# Substitutions in a minibinder against a VapC45 PIN-like domain protein

The target, a VapC45 PIN-like domain-containing protein from Cyanophyceae: MSYIFFIDRCLGKKVAESLRNARALVEIHDDSFSQDLPDEDWLRIVGDRDWIVLTKDKNIARRSLELLAVAQGNVRLFAFVDGDVSGAKVAQAFVNALENMQRFIRGNPAPFIAKVHQSGLVMPCKNQKELLKLLSKTRS

The starting design, a 66-residue minibinder: QEDEDEDVSDDAFEKYALETLKIFPSPEVLAIAQQLMSDFQAAAGNPRKQRRLMRELKRLLKKLKQ

Computed backbone of the complex, before any changes:
């Protein structure tokens, strides 16, 4: 089963090119959505399309509004979390992690946030249960 | 051996796996570390199994240093 990886704007086109060269199916934010569309709106659409979001954010676990948007959109998201590294090294990390990300998707129900490290190691960050708790805390 | 140890947090397991990969960054070690992480996650709610998996990760690093 092949997954479509959706490249957030912050990752840049080199990540998309590298993943396509590794034979991944890739969509880029600006090909699908206007730059004016709020994150919560395109996250919901991407979640409905069952696209896998790739982004870069070393502080993803602390971003309450972003966590809520992922939960509301039923999104599966992988965030590169290692410090300030070149775009080429970020691209390499996602390529190295391709198999591990696909295994993680098979083992983990949406929504989730997972971390990708420069080594290609994929680590849990927020699982379905944790993200769904955010929805129950905000409003009945 | 020490079933009375504190529960292993996800953060503690992650730090140990990353340290292992800093020292031994091979594709073979990556595959083993990734499998242990998957097993650790699957063992959520089973602190005994998670402690055993942490011991397995520690043994991996010790074996690789030899």
């Amino acid at each position: 089963m092949s997954y479509i990886f959706f490249i957030d704007r912050c990752l840049g086109k080199k990540v998309a090119e590298s993943l396509r060269n590794a034979r991944a199916l890739v969509e880029i934010h600006d090909d699908s959505f206007s730059q004016d569309l709020p994150d919560e709106d395109w996250l919901r659409i991407v979640g409905d399309r069952d696209w896998i979001v790739l982004t870069k954010d070393k502080n993803i676990a602390r971003r309450s509004l972003e966590l809520l948007a992922v939960a509301q959109g039923n999104v599966r998201l992988f965030a590169f979390v290692d410090g300030d590294v070149s775009g080429a090294k970020v691209a390499q990390a996602f390529v190295n992690a391709l198999e591990n990300m696909q295994r993680f998707i098979r083992g983990n129900p949406a929504p989730f946030i997972a971390k990708v490290h420069q080594s290609g190691l994929v680590m849990p960050c927020k699982n379905q249960k944790e993200l769904l708790k955010l929805l129950s805390k905000t409003r009945s | 051996q020490e079933d009375e140890d504190e529960d292993v947090s996800d953060d503690a397991f992650e730090k140990y796996a990353l340290e292992t990969l800093k020292i031994f960054p091979s594709p073979e070690v990556l595959a083993i570390a990734q499998q242990l992480m998957s097993d650790f996650q699957a063992a959520a709610g089973n602190p005994r199994k998670q402690r055993r998996l942490m011991r397995e990760l520690k043994r991996l690093l010790k074996k690789l240093k030899q």

The site centers on target strands between Lys115 and Pro124, beside a helix bearing Asn100, Arg103 and Phe104. From binder helix 1, Glu14 meets target Lys115, His117 and Met123, while Leu18 and Leu21 rest on target Leu121. Binder helix 2 contributes Leu30, Gln34, Gln35, Met37 and Gln41.

All structures and effects here are model predictions, untested by experiment. Each mutant is built from, and compared with, the working design, meaning the best so far.

## L30A and Q41T

What's the likely effect of L30A with Q41T? A predicted loss in binding, so neither is kept. Binder Leu30 lies against target Gly120 and Leu121, and binder Gln41 against target Pro124. Shortening both may remove useful packing, but the mutant cannot be placed reliably on the target, and the two effects cannot be separated.

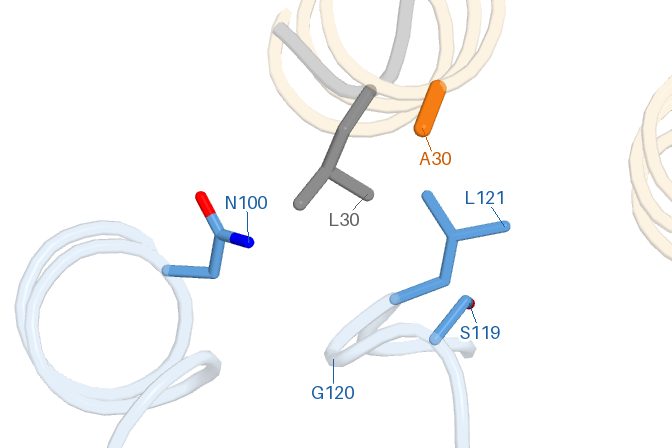
L30A near target Asn100, Gly120 and Leu121, with the old side chain gray, the new one orange and target residues blue. In every panel, a dashed line is a polar contact in that particular model; the text goes by what most predictions agree on, which may be fewer bonds.

## E6V and D10N

What's the binding verdict on E6V with D10N? Favorable: binding is predicted to strengthen, and both are carried forward. Binder loop position 6 makes no lasting contact either way. Asn10, in helix 1, now grazes target Met123, while binder Gln34 stops packing against target Leu121. The pair removes two negative charges, but the contacts hardly explain the gain.

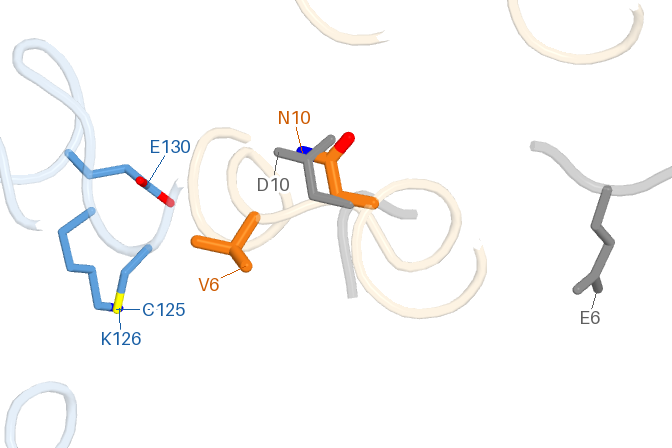
E6V and D10N near target Cys125, Lys126 and Glu130, with the old binder laid onto the new pose.

## A17E and L30R

Could A17E with L30R boost affinity for the target? No, predicted binding falls sharply, and both are dropped. Binder Ala17 skims target Leu121 and binder Leu30 leans on it, whereas the mutant has no dependable bound arrangement. Burying charged groups beside this hydrophobic side chain is plausibly costly, though either substitution could be responsible.

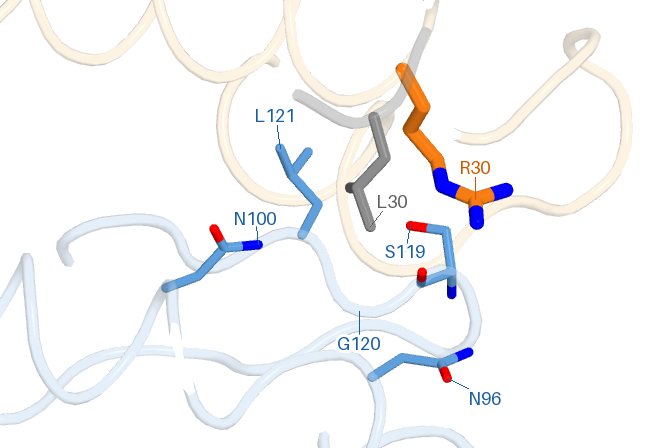
L30R laid onto the earlier design's pose, near target Asn96, Gly120 and Leu121.

## T20V and A44E

What's the likely effect of T20V with A44E? A computed gain in binding, so both join the working design. Neither binder position 20, in helix 1, nor 44, in a loop, touches the target consistently before or after. The contacts leave this gain unexplained.

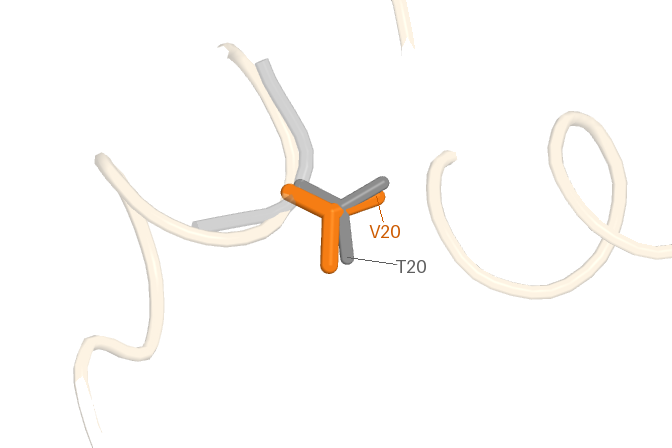
T20V, with no target residue close enough to draw.

## Y16F and Q34F

What's the binding verdict on Y16F with Q34F? Unfavorable: much weaker binding is predicted, and neither stays. Binder position 16 has no stable contact in either form. Binder Gln34 hydrogen-bonds to target Asn100 and the backbone of Val122. Phe34 instead presses against those residues plus Arg103 and Phe104, but its ring cannot replace the bonds.

New packing appears elsewhere, while binder Gln41 loses a hydrogen bond it has by now acquired with target Asn108. The lost polar contacts probably outweigh the added packing, although Y16F may contribute.

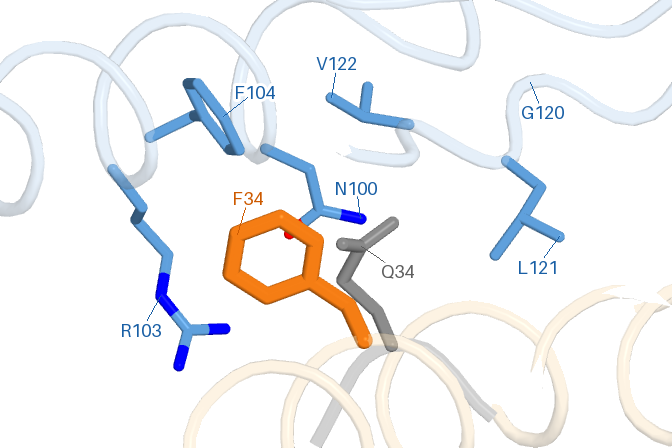
Q34F among target Asn100, Arg103, Phe104 and Val122.

## Q41T

Could Q41T alone boost affinity? No, it is expected to reduce binding, so Gln41 stays. This binder glutamine reaches target Asn108 with a hydrogen bond, while threonine only brushes target Pro124. The shorter side chain seems to give up a contact and get little in return.

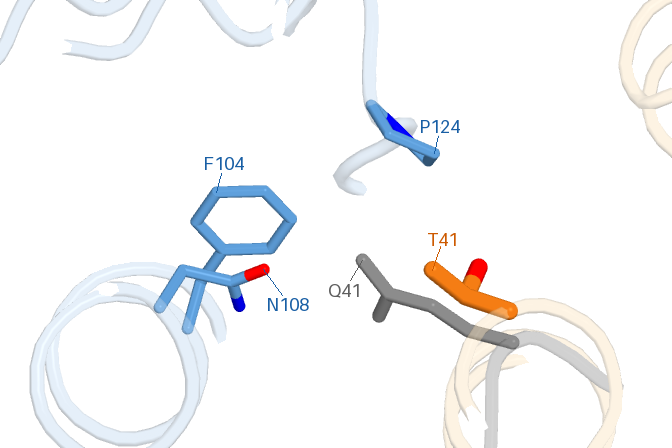
Q41T near target Phe104, Asn108 and Pro124.

## M37A

What's the likely effect of M37A? A gain in modelled binding, and Ala37 is adopted. Binder Met37 covers target Met123 and Pro124, while alanine reaches only Met123. However, binder Gln34 regains target Leu121, and binder Gln41 settles against Pro124. Removing bulk may let helix 2 sit more snugly on the strand.

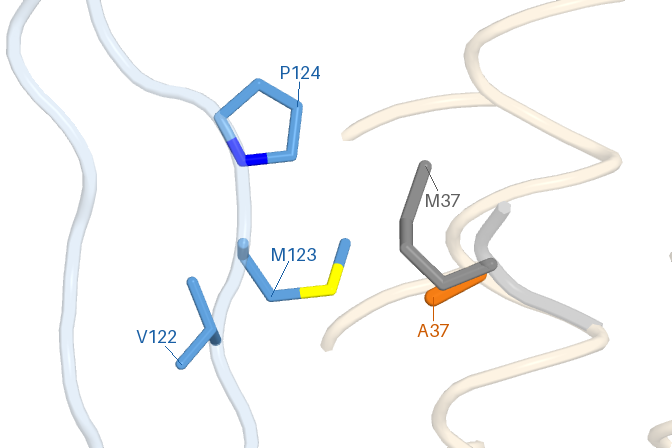
M37A beside target Val122, Met123 and Pro124.

## L21F

What's the binding verdict on L21F? Unfavorable: predicted binding is far weaker, so Leu21 remains. This binder leucine fits against target Ser119 and Leu121, and with phenylalanine no convincing complex emerges. Both side chains are hydrophobic, which suggests that the larger, rigid ring is a poor match in shape.

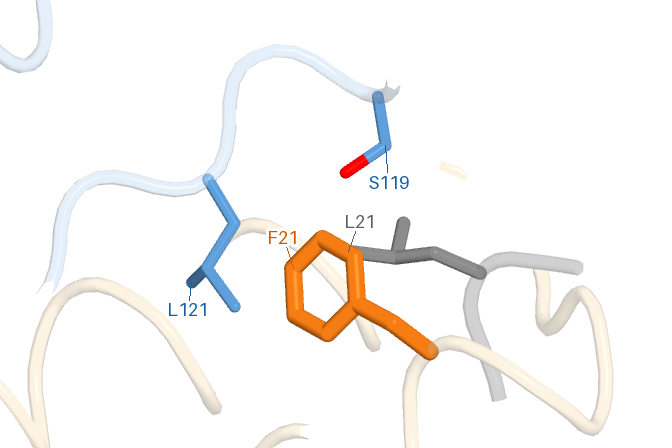
L21F beside target Ser119 and Leu121.

## Q41T with Ala37 in place

Could Q41T boost affinity now that the binder carries Ala37? No, predicted binding stays about level, and Gln41 is retained. Threonine again gives up the hydrogen bond to target Asn108, but this time it maintains packing against target Pro124. That may explain the milder result, and it suggests that a substitution's cost depends on its neighbors.

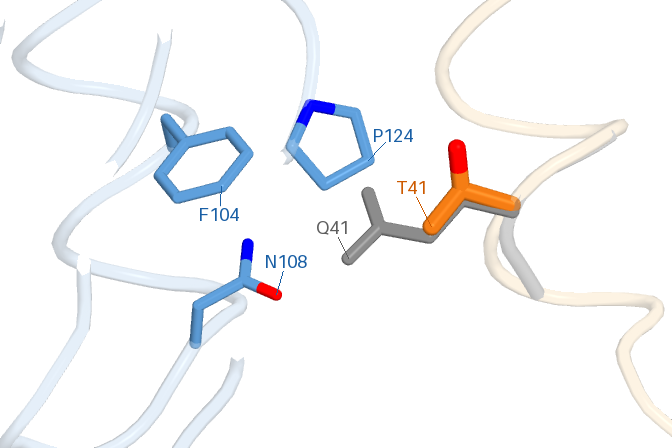
Q41T with target Phe104, Asn108 and Pro124.

## D7P and P27G

What's the likely effect of D7P with P27G? No real change in computed binding, so neither is taken up. Proline restricts a backbone and glycine loosens it, but binder positions 7, in a loop, and 27, in helix 2, have no persistent target contact in either design.

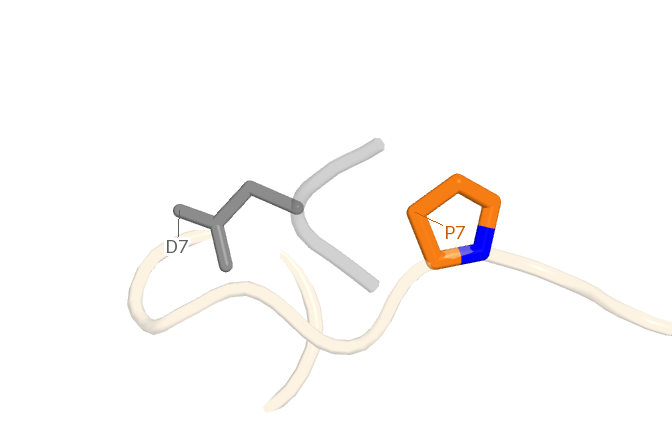
D7P, with the old binder laid onto the new pose and no target residue nearby.

## F24A and K62R

What's the binding verdict on F24A with K62R? Favorable: stronger binding is predicted, and both enter the working design. Binder loop position 24 sheds an aromatic ring, and position 62 in helix 3 stays positively charged. Neither engages the target steadily before or after, so the contacts offer no reason for the gain.

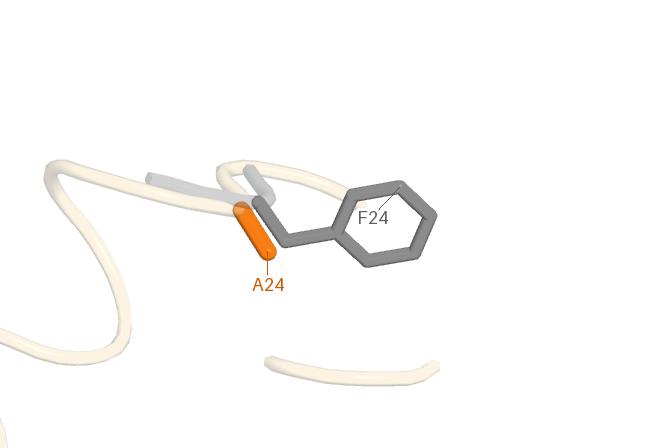
F24A, with no target residue within drawing range.

## Q34F

Could Q34F by itself boost affinity? No, it greatly reduces predicted binding and is discarded. Binder Phe34 lies against target Asn100, Gly120 and Leu121, without glutamine's hydrogen bonds to Asn100 and Val122. Binder Leu30 and Ala37 lose their packing, while Asn10, Phe13 and Gln41 gain some. Q34F alone is thus enough for a large loss, probably because the amide holds helix 2 in position.

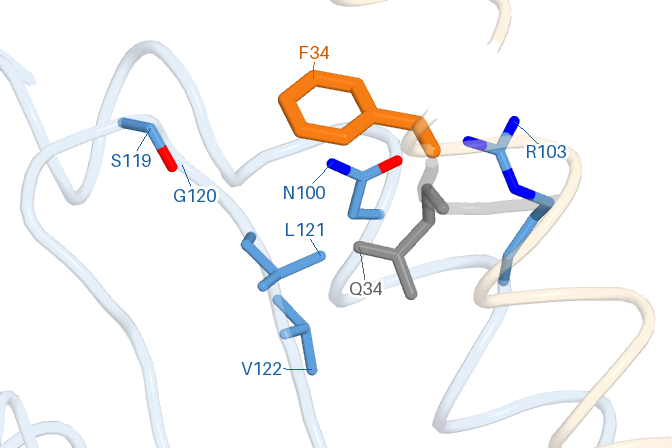
Q34F near target Asn100, Gly120, Leu121 and Val122.

## Q34F and Q35D

What's the likely effect of Q34F with Q35D? A large loss in modelled binding, so the working design stands. Binder Asp35 turns a hydrogen bond with target Arg103 into a salt bridge, and binder Leu30 picks up target Asn96. Phe34 contacts target Asn100, Arg103, Phe104 and Val122. Apparently none of this makes up for Gln34's missing hydrogen bonds.

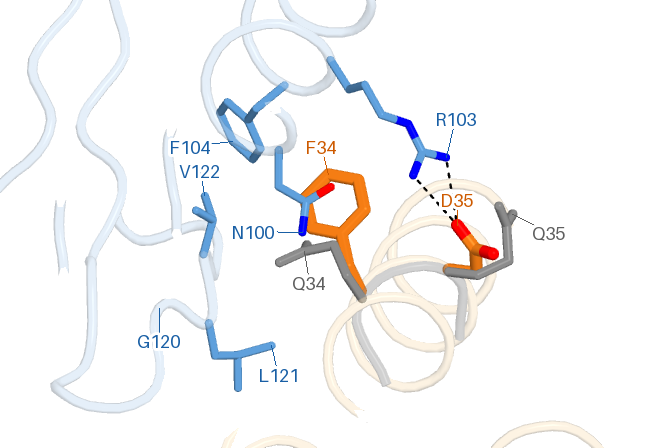
Q34F and Q35D facing target Asn100, Arg103, Phe104 and Val122.

## Q35D and R51Q

What's the binding verdict on Q35D with R51Q? Indifferent: no real change is predicted, and neither is kept. Binder Asp35 again forms a salt bridge with target Arg103, while position 51 in helix 3 has no regular target partner either way. The bridge may be worth little more than glutamine's hydrogen bond, since charges must shed water to pair.

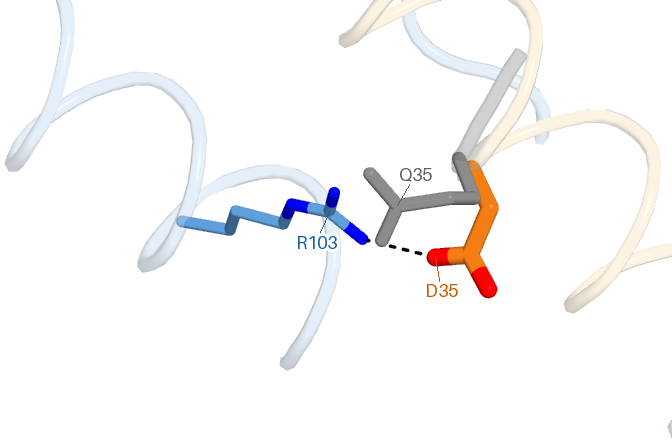
Q35D beside target Arg103.

## P47E and K49E

Could P47E with K49E boost affinity? No, binding is expected to stay level, and the pair is set aside. Both make binder helix 3 more negative, but neither the old nor the new side chains hold a target contact, which fits the lack of effect.

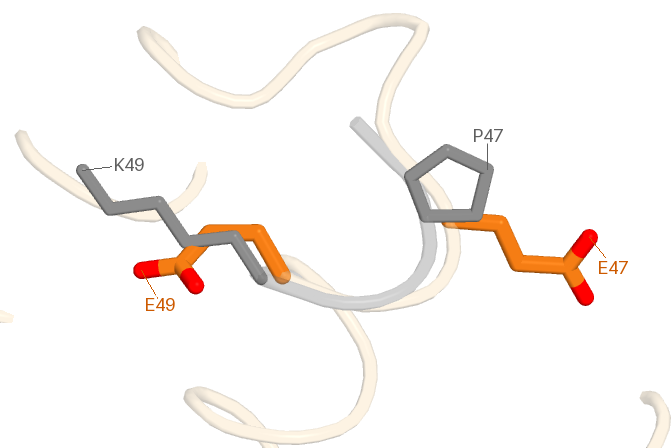
P47E and K49E, with no target residue near enough to show.

## Q34I

What's the likely effect of Q34I? A large predicted loss in binding, so binder Gln34 stays. Isoleucine's side chain cannot hydrogen-bond to target Asn100 or Val122, and the mutant finds no reliable placement. With aromatic and aliphatic replacements both faring badly, the missing amide is a likelier cause than ring size alone.

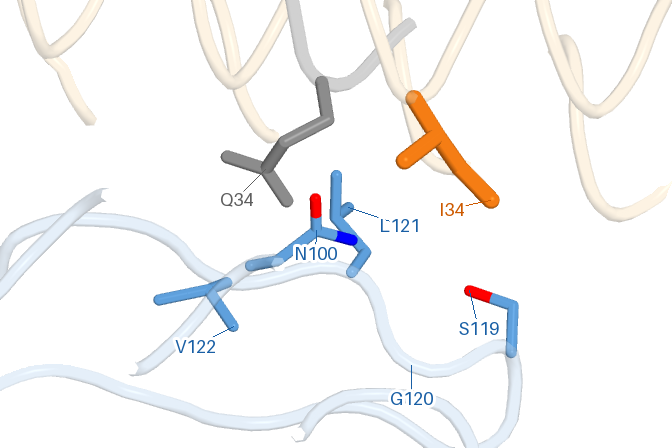
Q34I near target Asn100, Leu121 and Val122.

## The final design

The best design carries E6V, D10N, T20V, F24A, M37A, A44E and K62R: QEDEDVDVSNDAFEKYALEVLKIAPSPEVLAIAQQLASDFQAAEGNPRKQRRLMRELKRLLRKLKQ

It is predicted to bind far better than the starting design, through a confidently modelled interface.

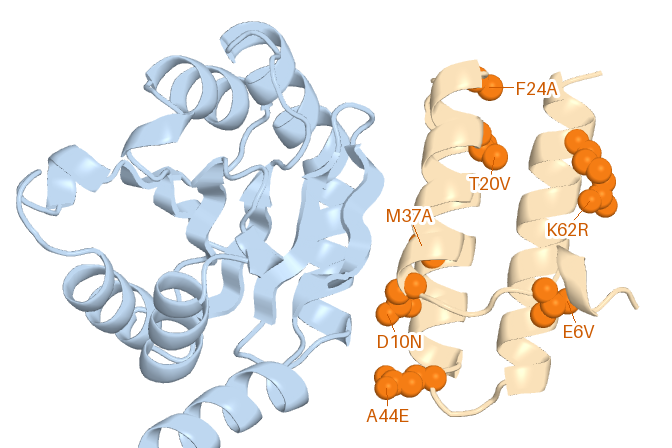
The final complex, with the target pale blue, the binder pale orange and side chains that differ from the start as orange spheres.

## What this target wants

On binder helix 2, the predictions most clearly favor Gln34, whose amide bonds to target Asn100 and the Val122 backbone. They prefer small Ala37 to methionine over target Met123, and appear to favor Leu30 against Gly120 and Leu121, though it is never changed alone. Gln41 matches or beats threonine, and either glutamine or aspartate at binder position 35 seems to suit target Arg103.

On helix 1, they favor Leu21 against target Ser119 and Leu121. Binder Glu14, salt-bridged to target Lys115 and hydrogen-bonded to His117, and binder Leu18, resting on His117, also carry the interface but are never varied. The three retained pairs of substitutions help for reasons the contacts do not reveal.

The predictions argue against hydrophobic replacements at binder position 34, phenylalanine at 21 and, more tentatively, charged side chains beside target Leu121.